Nanobody substitutions against 6-carboxy-5,6,7,8-tetrahydropterin synthase

The target is a bacterial 6-carboxy-5,6,7,8-tetrahydropterin synthase.

Target sequence: MYEVIITQPFVAAHRLKLYDGEWEPLHGHNWKVEVRLAGKDLDRIEVLIDFLEVKKELQAFLKEIDYTYLNENLKLEGRNPSAEVVAHWLFQNMKGKIQHPVARVTKVTVWETDDCAASYAEA

Starting nanobody, numbered sequentially along the chain: QVQLQESGGGLVQAGGSLRLSCAASGRTDSIQAMGWFRQAPGKEREFVTAIKLSDGSTNYADSVKGRFTISRDNAKNTAYLQMNSLKPEDTAVYYCAGFVASDYDSGTIDLYWGQGTQVTVSS

Predicted starting complex, target first:
Amino acid sequence: MYEVIITQPFVAAHRLKLYDGEWEPLHGHNWKVEVRLAGKDLDRIEVLIDFLEVKKELQAFLKEIDYTYLNENLKLEGRNPSAEVVAHWLFQNMKGKIQHPVARVTKVTVWETDDCAASYAEA
Amino acid sequence: QVQLQESGGGLVQAGGSLRLSCAASGRTDSIQAMGWFRQAPGKEREFVTAIKLSDGSTNYADSVKGRFTISRDNAKNTAYLQMNSLKPEDTAVYYCAGFVASDYDSGTIDLYWGQGTQVTVSS
Repeated sequence: MYEVIITQPFVAAHRLKLYDGEWEPLHGHNWKVEVRLAGKDLDRIEVLIDFLEVKKELQAFLKEIDYTYLNENLKLEGRNPSAEVVAHWLFQNMKGKIQHPVARVTKVTVWETDDCAASYAEA
Repeated sequence: QVQLQESGGGLVQAGGSLRLSCAASGRTDSIQAMGWFRQAPGKEREFVTAIKLSDGSTNYADSVKGRFTISRDNAKNTAYLQMNSLKPEDTAVYYCAGFVASDYDSGTIDLYWGQGTQVTVSS
């Protein structure tokens, strides 16, 4: 199984409703998105999928949410845009954008800080 | 520390136009983007638009796309919001927002706010 990994940053504001029912202050992060694609076969030039093609799709999508407010922009209707929820949301969007005969999106990891990340994956 | 000062609000008839300004002072080199949120009576503060200061790229809430235009003058540390084809549902207090890199938490973006300016659109 071959794997390709693409990362791109974006900035967005968010806030979570905490355990006491109160919203934390509105703040943002320098988010980093890692998209992982996998497949068994390489093409005639020994490539699983073109890095530039995947990067272009990811960049275009992230540009629509860059410097926005995730609570509204993701249409979460009061649900918390935690790193886990953002990872799942990004996975579903990238899965829908990438149409390839061999490669499939298998995992999205979202880094909220340099040392904290959450992922969503499907086999 | 970043300070934001808004101007340009007022009363206008539906279909009219207004132009808002937001001037930044203080540590303006730490501002990554400037933009606007708004808050109607009895509603949560909502995202309107933002402009990334480094490259001029913009994002807009769906409710204002095609009617509102954000621009910047980096030499003056000022953002402008041209609001055209105004509707009664655009009535709100408009808050300038600055997306500012945190000095003490490298993964965090702090949002700085102006005092707000009232925009009232009569039918």

Every structure and binding effect described here is computed, and nothing has been measured.

1. Two CDR3 residues of the starting nanobody change: S to K at position 106 and T to Y at 108. S106 grazes the target's D114, and T108 brushes its H27–H29 strand. The mutant scores above the start and becomes the incumbent. K106 still only skims the target, but Y108 rests against H27 and H29. An aromatic ring suits histidine neighbours, so the tyrosine is the likelier contributor, though the two substitutions are not separated.

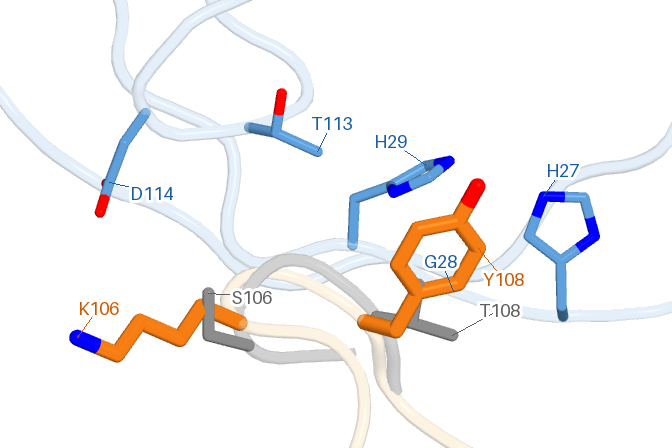
T108Y and S106K beside target H27–H29, T113 and D114, with old side chains gray, new ones orange and target residues blue. Here and below, any dashes link polar atoms that lie close in one sampled model; the description keeps to bonds found in a majority of the models.

2. The substitutions are A to G at position 50 in CDR2, G to A at 107 and I to V at 109. A50 touches target Y67. G107 and I109 make backbone hydrogen bonds to target N30 and G28, and I109 also covers V11 and G28–N30. Computed binding drops sharply. Both hydrogen bonds survive and A107 reaches T113, but G50 loses Y67 and V109 loses H29 and N30. Trimming two nonpolar side chains probably costs more than the added methyl returns.

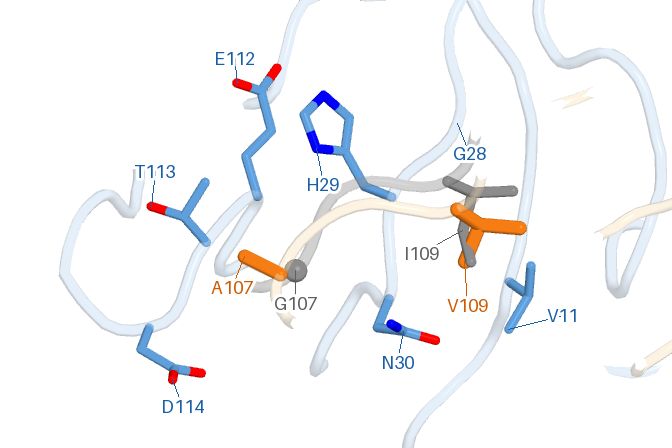
I109V and G107A near target V11, G28–N30 and E112–D114.

3. In CDR3, F goes to R at position 99 and L to V at 111. F99 lies against target Y67, and L111 against L26 and H27. This mutant scores far below the incumbent and cannot be placed reliably on the target. Exchanging a ring for a charge and shortening the leucine may weaken two nonpolar contacts at once.

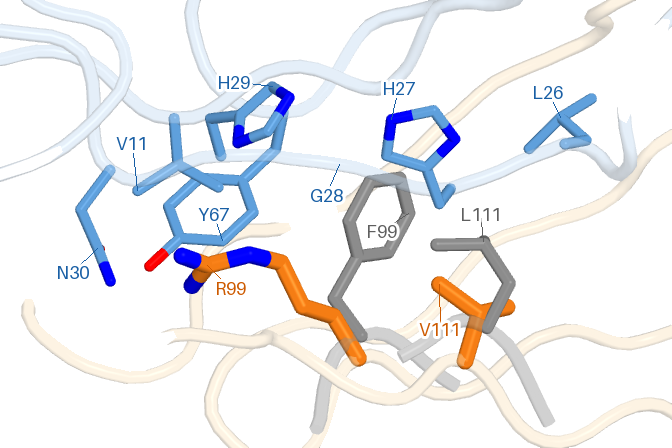
F99R and L111V overlaid on the incumbent's pose, near target V11, L26–N30 and Y67.

4. Y becomes H at position 108, and I becomes R at 109. The old pair covers the target's H27–N30 strand and V11. Computed binding falls steeply, and the binding geometry is uncertain. A long, charged arginine is plausibly a poor fit for the isoleucine's site, although the smaller ring at 108 may share the cost.

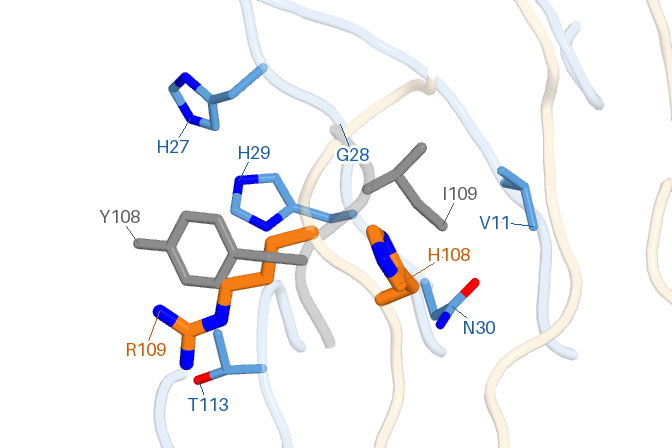
I109R and Y108H near target V11, H27–N30 and T113.

5. This mutant has N to D at position 59 in CDR2 and L to M at 111. N59 hydrogen-bonds to the backbone of target K63 and D66 and touches E64 and T68, while L111 meets L26 and H27. The result is far below the incumbent, with no dependable model of the complex. Aspartate lacks asparagine's donor group and would bring negative charge near E64 and D66, a reasonable suspect.

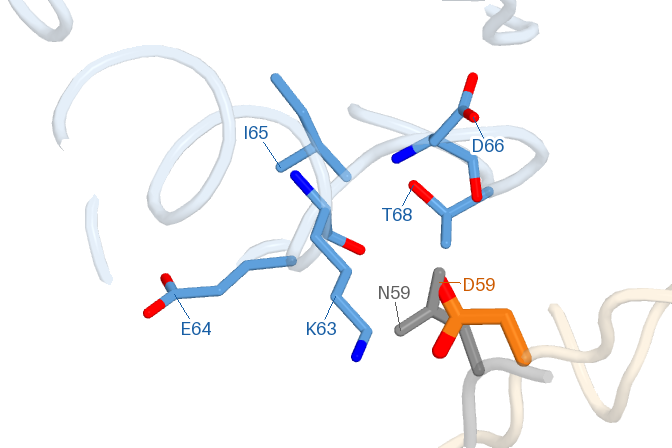
N59D beside target K63–D66 and T68.

6. Here Y goes to T at position 108 and I to W at 109, replacing the residues that lie on target H27–N30 and V11. Computed binding goes down a long way, and no convincing pose emerges. The threonine gives up the ring acquired in mutant 1, and tryptophan may be too bulky beside the strand.

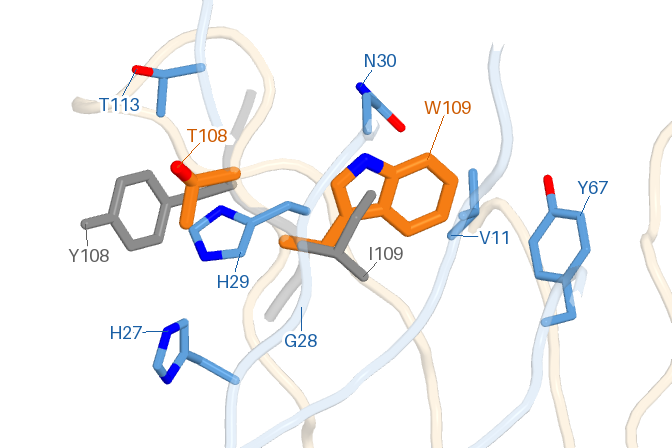
I109W and Y108T near target V11, H27–N30, Y67 and T113.

7. Three substitutions come together: Q to N at position 32 in CDR1, F to W at 99 and G to T at 107. Q32 and F99 both touch target Y67, Q32 with a hydrogen bond, and G107 bonds to the N30 backbone. Computed binding goes up, making this the incumbent. W99 spans V11, A12, A13, Y67 and T68, while T107 keeps the backbone bond and adds T113. N32 touches Y67 without the hydrogen bond. Elsewhere, binder F47 gains Y67 and the K106 backbone bonds to N30. The broader reach of the indole is an attractive explanation, but it is not tested alone.

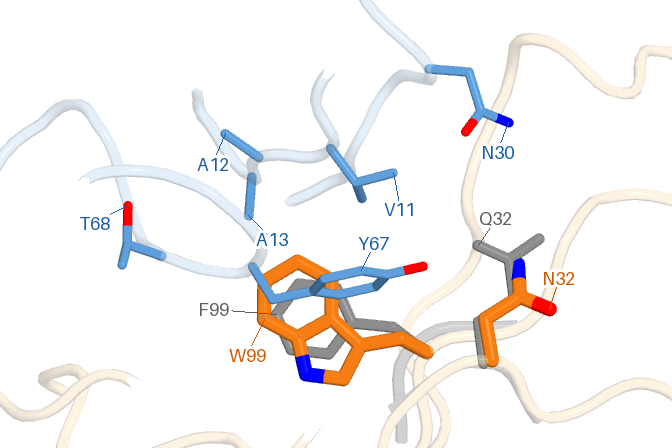
F99W and Q32N among target V11–A13, N30, Y67 and T68.

8. S changes to A at position 57 in CDR2, and T to I at 107. S57 has no persistent contact, whereas T107 bonds to target N30 and touches T113. The mutant scores below the incumbent. A57 stays clear of the target, I107 keeps the old contacts and adds D114, and binder I109 picks up V11. These contacts do not explain the decline, though a nonpolar group may sit poorly beside an aspartate.

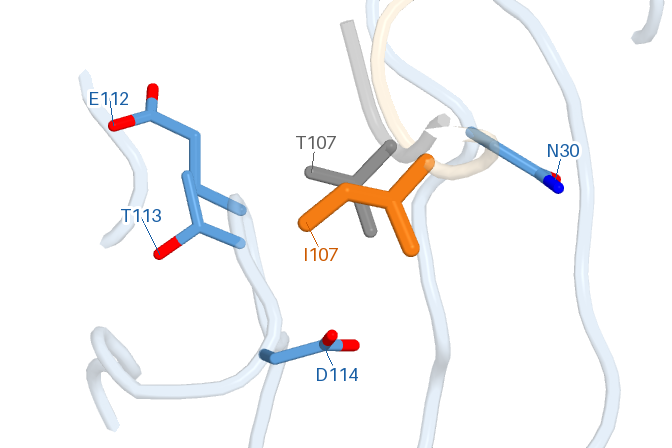
T107I next to target N30 and E112–D114.

9. CDR3 takes K to L at position 106, T to N at 107 and I to Q at 109. All three old residues hydrogen-bond through their backbones to target N30 or G28; T107 also touches T113, and I109 covers G28–N30. Computed binding goes down. The backbone bonds hold, and N107 and Q109 add hydrogen bonds to the D114 backbone and N30, respectively. However, position 109 loses H29 while gaining V11, and binder F47 and L111 lose Y67 and H27. The extra polar bonds apparently fail to repay the altered packing.

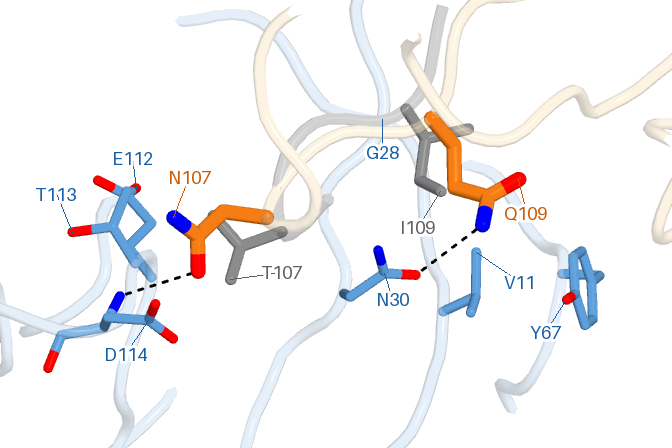
I109Q and T107N near target V11, G28, N30, Y67 and E112–D114.

10. A goes to G at position 33 in CDR1, and A to Q at 101 in CDR3. A33 rests on target Y67, while A101 makes no lasting contact. This one scores above the incumbent and replaces it. G33 and Q101 only graze Y67 and N30, respectively; binder T107 gains D114, and L111 loses H27. The contacts offer no clear reason, though removing a methyl might let the neighbours of Y67 settle better.

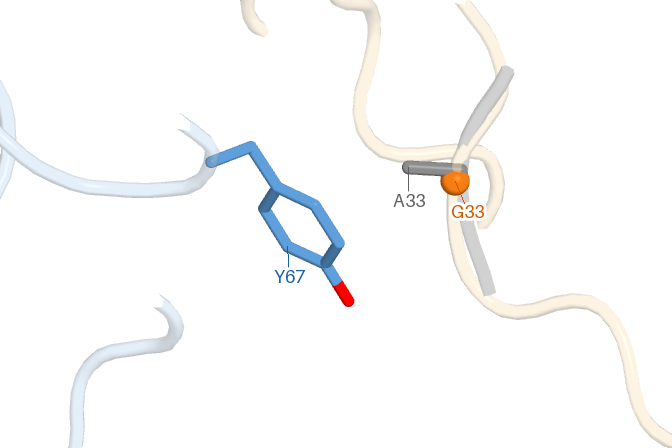
A33G beside target Y67.

11. The substitutions are K to R at position 52 in CDR2 and I to E at 109. In the incumbent, K52 forms a salt bridge with target D66 and leans on Y67, while I109 lines G28–N30. Computed binding falls far, leaving the pose unresolved. Arginine preserves the charge at 52, so the likelier problem is a carboxylate in the isoleucine's place.

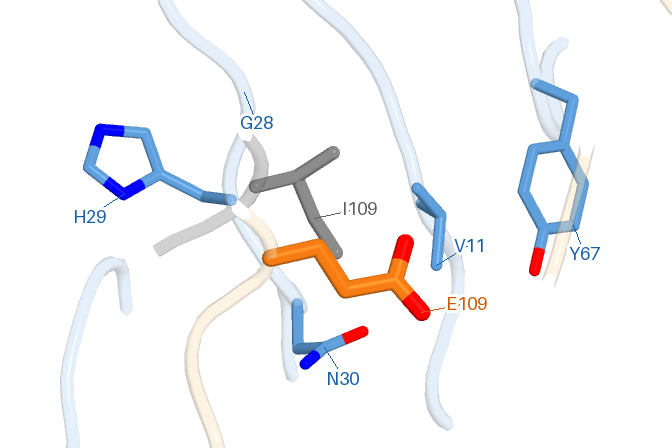
I109E near target V11, G28–N30 and Y67.

12. K becomes Q at position 106, and I becomes Y at 109. K106 makes a backbone hydrogen bond to target N30, and I109 lies along G28–N30. The mutant lands far below the incumbent. Y109 keeps those contacts and adds V11, and binder L111 gains A13, but Q106 loses the N30 bond and F47 loses Y67. The larger ring may shift the nanobody enough to disturb contacts elsewhere.

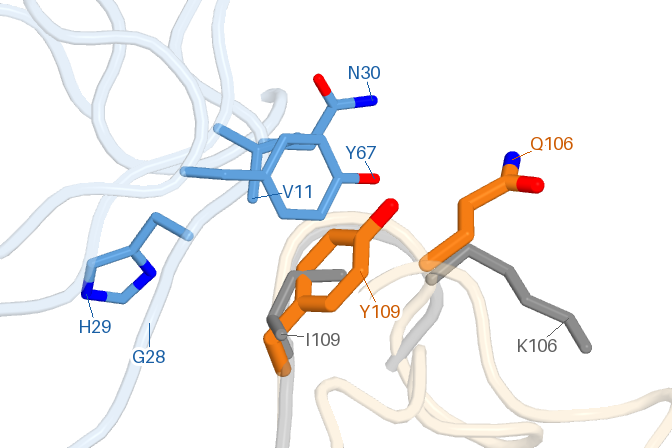
I109Y and K106Q near target V11, G28–N30 and Y67.

13. This time W goes to Y at position 99 and T to S at 107. W99 bridges target V11–A13 and Y67–T68, and T107 meets N30, T113 and D114. Computed binding goes down. Y99 retains only Y67, now with a hydrogen bond to its backbone; S107 loses D114, and binder F47 loses Y67. Binder Q101 gains a bond to N30 and Y108 reaches T113, but these seem not to offset the coverage lost with two smaller side chains.

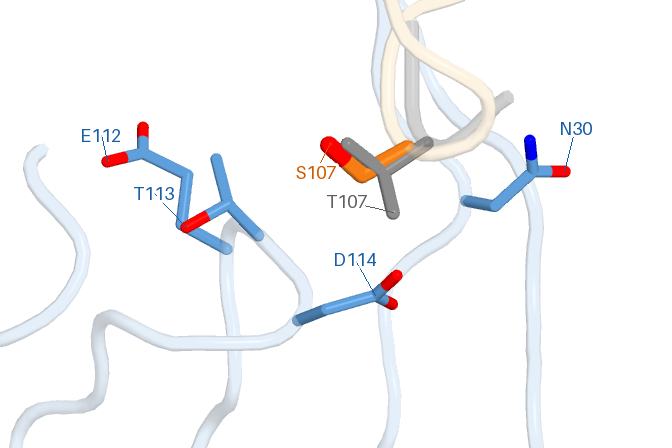
T107S beside target N30 and E112–D114.

14. G changes to P at position 33, and Y to E at 108. G33 just brushes target Y67, and Y108 sits against H27 and H29. The mutant scores far below the incumbent, with no trustworthy placement. Proline could distort the end of CDR1, while glutamate replaces a ring with negative charge not far from the target's E112 and D114. Either could be responsible.

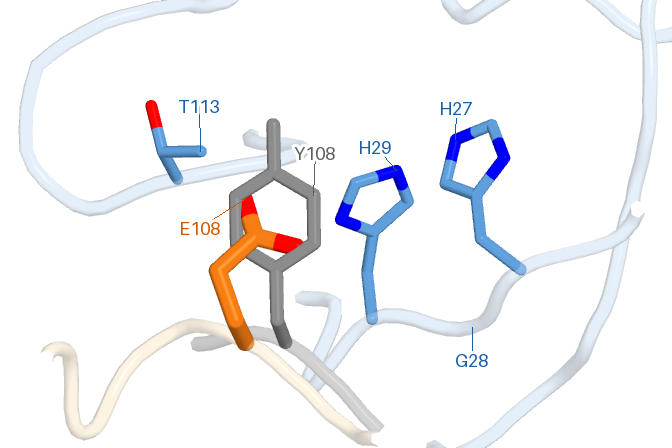
Y108E near target H27–H29 and T113.

15. The pair here is K to Y at position 52 and I to H at 109. K52 engages target D66 and Y67, and I109 covers G28–N30. There is a large fall in computed binding, and the complex is poorly defined. Tyrosine cannot form the salt bridge, and a flat, polar histidine probably fits less well than isoleucine.

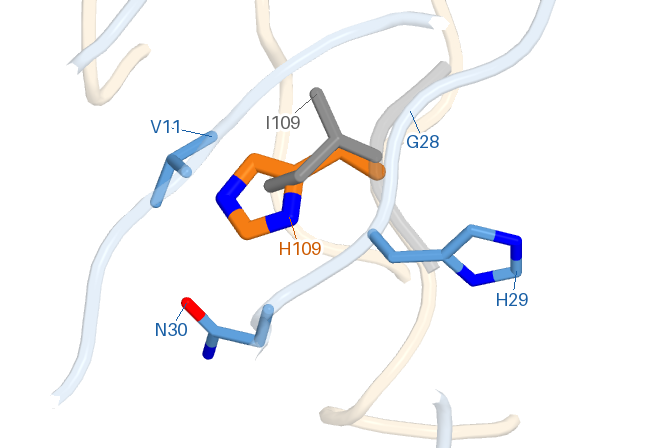
I109H beside target V11 and G28–N30.

16. Each CDR takes a substitution: N to W at position 32, K to V at 52 and L to S at 111. N32 and K52 touch target Y67, K52 pairs with D66, and L111 meets L26. The score is far below the incumbent's, and the nanobody finds no reliable position. Crowding near Y67, the missing charge and the loss of nonpolar surface against L26 could all contribute.

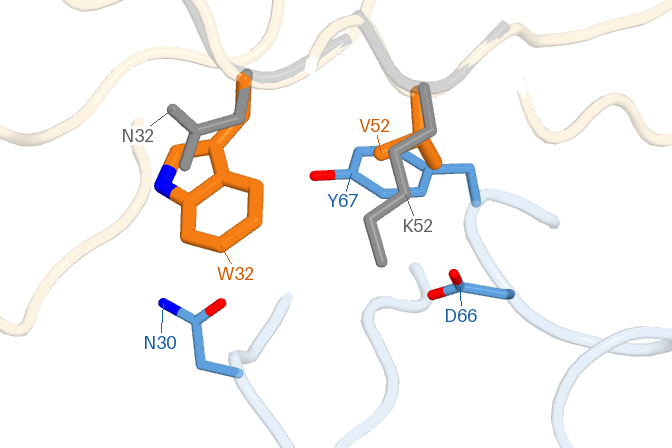
N32W and K52V overlaid on the incumbent's pose, near target N30, D66 and Y67.

17. S goes to F at position 57, and Y to K at 108. S57 stands clear of the target, while Y108 contacts its H27 and H29. Computed binding is essentially unchanged, so the incumbent stays. F57 now lies against K63 and D66, but K108 only skims G28–N30. Binder N32 loses Y67, and K52 loses its salt bridge. The new aromatic contact may balance these losses.

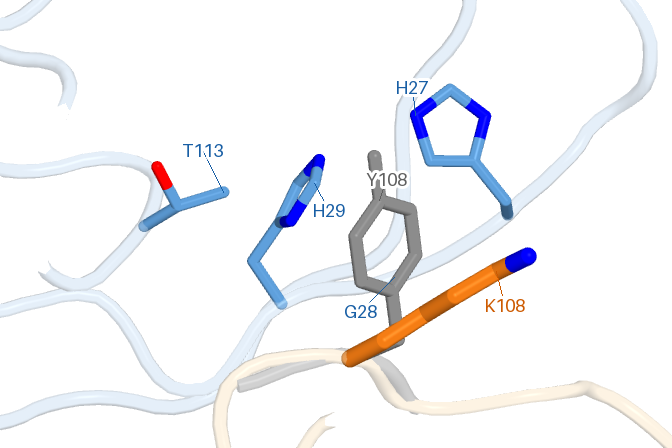
Y108K near target H27–H29 and T113.

18. The substitutions are N to D at position 59, T to I at 107 and Y to L at 108. N59 bonds to the backbone of target K63 and D66, T107 meets N30, T113 and D114, and Y108 touches H27 and H29. Computed binding drops heavily, and the pose is uncertain. D59 and I107 each appeared in an earlier lower-scoring mutant, and the missing hydrogen-bond donor at 59 is again a suspect, though leucine also removes the ring at 108.

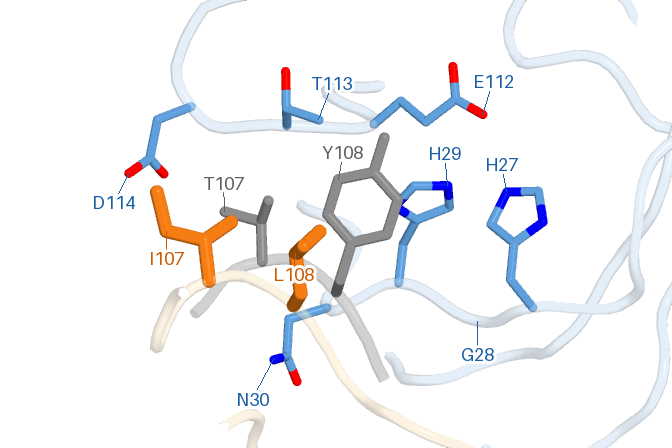
T107I and Y108L overlaid on the incumbent's pose, near target H27–N30 and E112–D114.

The best design is mutant 10, which accumulates the substitutions of mutants 1, 7 and 10. It scores far above the starting nanobody, and its interface is predicted with confidence.

Final sequence: QVQLQESGGGLVQAGGSLRLSCAASGRTDSINGMGWFRQAPGKEREFVTAIKLSDGSTNYADSVKGRFTISRDNAKNTAYLQMNSLKPEDTAVYYCAGWVQSDYDKTYIDLYWGQGTQVTVSS

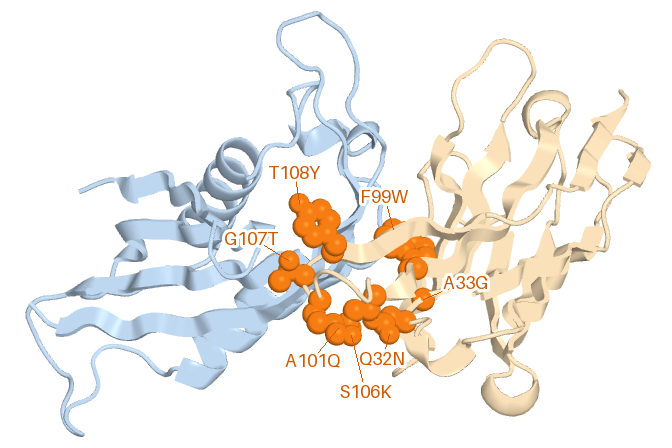
The final complex, with the target pale blue, the binder pale orange and side chains that differ from the start as orange spheres.

The predictions favor a binder that grips two patches, although every mutant combines substitutions, so individual preferences are inferred. Around target Y67, they favor a large aromatic, W99, reaching across to V11–A13, with binder N32, F47 and A50 close by and a small residue at 33. Binder N59 supplies hydrogen bonds to the target's K63 and D66 backbone. K52 pairs with D66, though mutant 17 suggests that this salt bridge can be traded for other contacts. At the rim, framework F37 and F47 cover target Y69, and E44 pairs with R15.

Along the target's H27–N30 strand, the predictions favor backbone hydrogen bonds from binder positions 106, 107 and 109. The preferred side chains are a small, branched, polar threonine at 107, an aromatic at 108 against the histidines, isoleucine at 109 and leucine at 111 against L26. Every mutant that replaces I109 scores lower, whether the replacement is smaller, larger, polar or charged. The other changes to avoid are aspartate at 59, a smaller or charged residue at 99, and extra hydrogen bonds gained at the expense of close packing.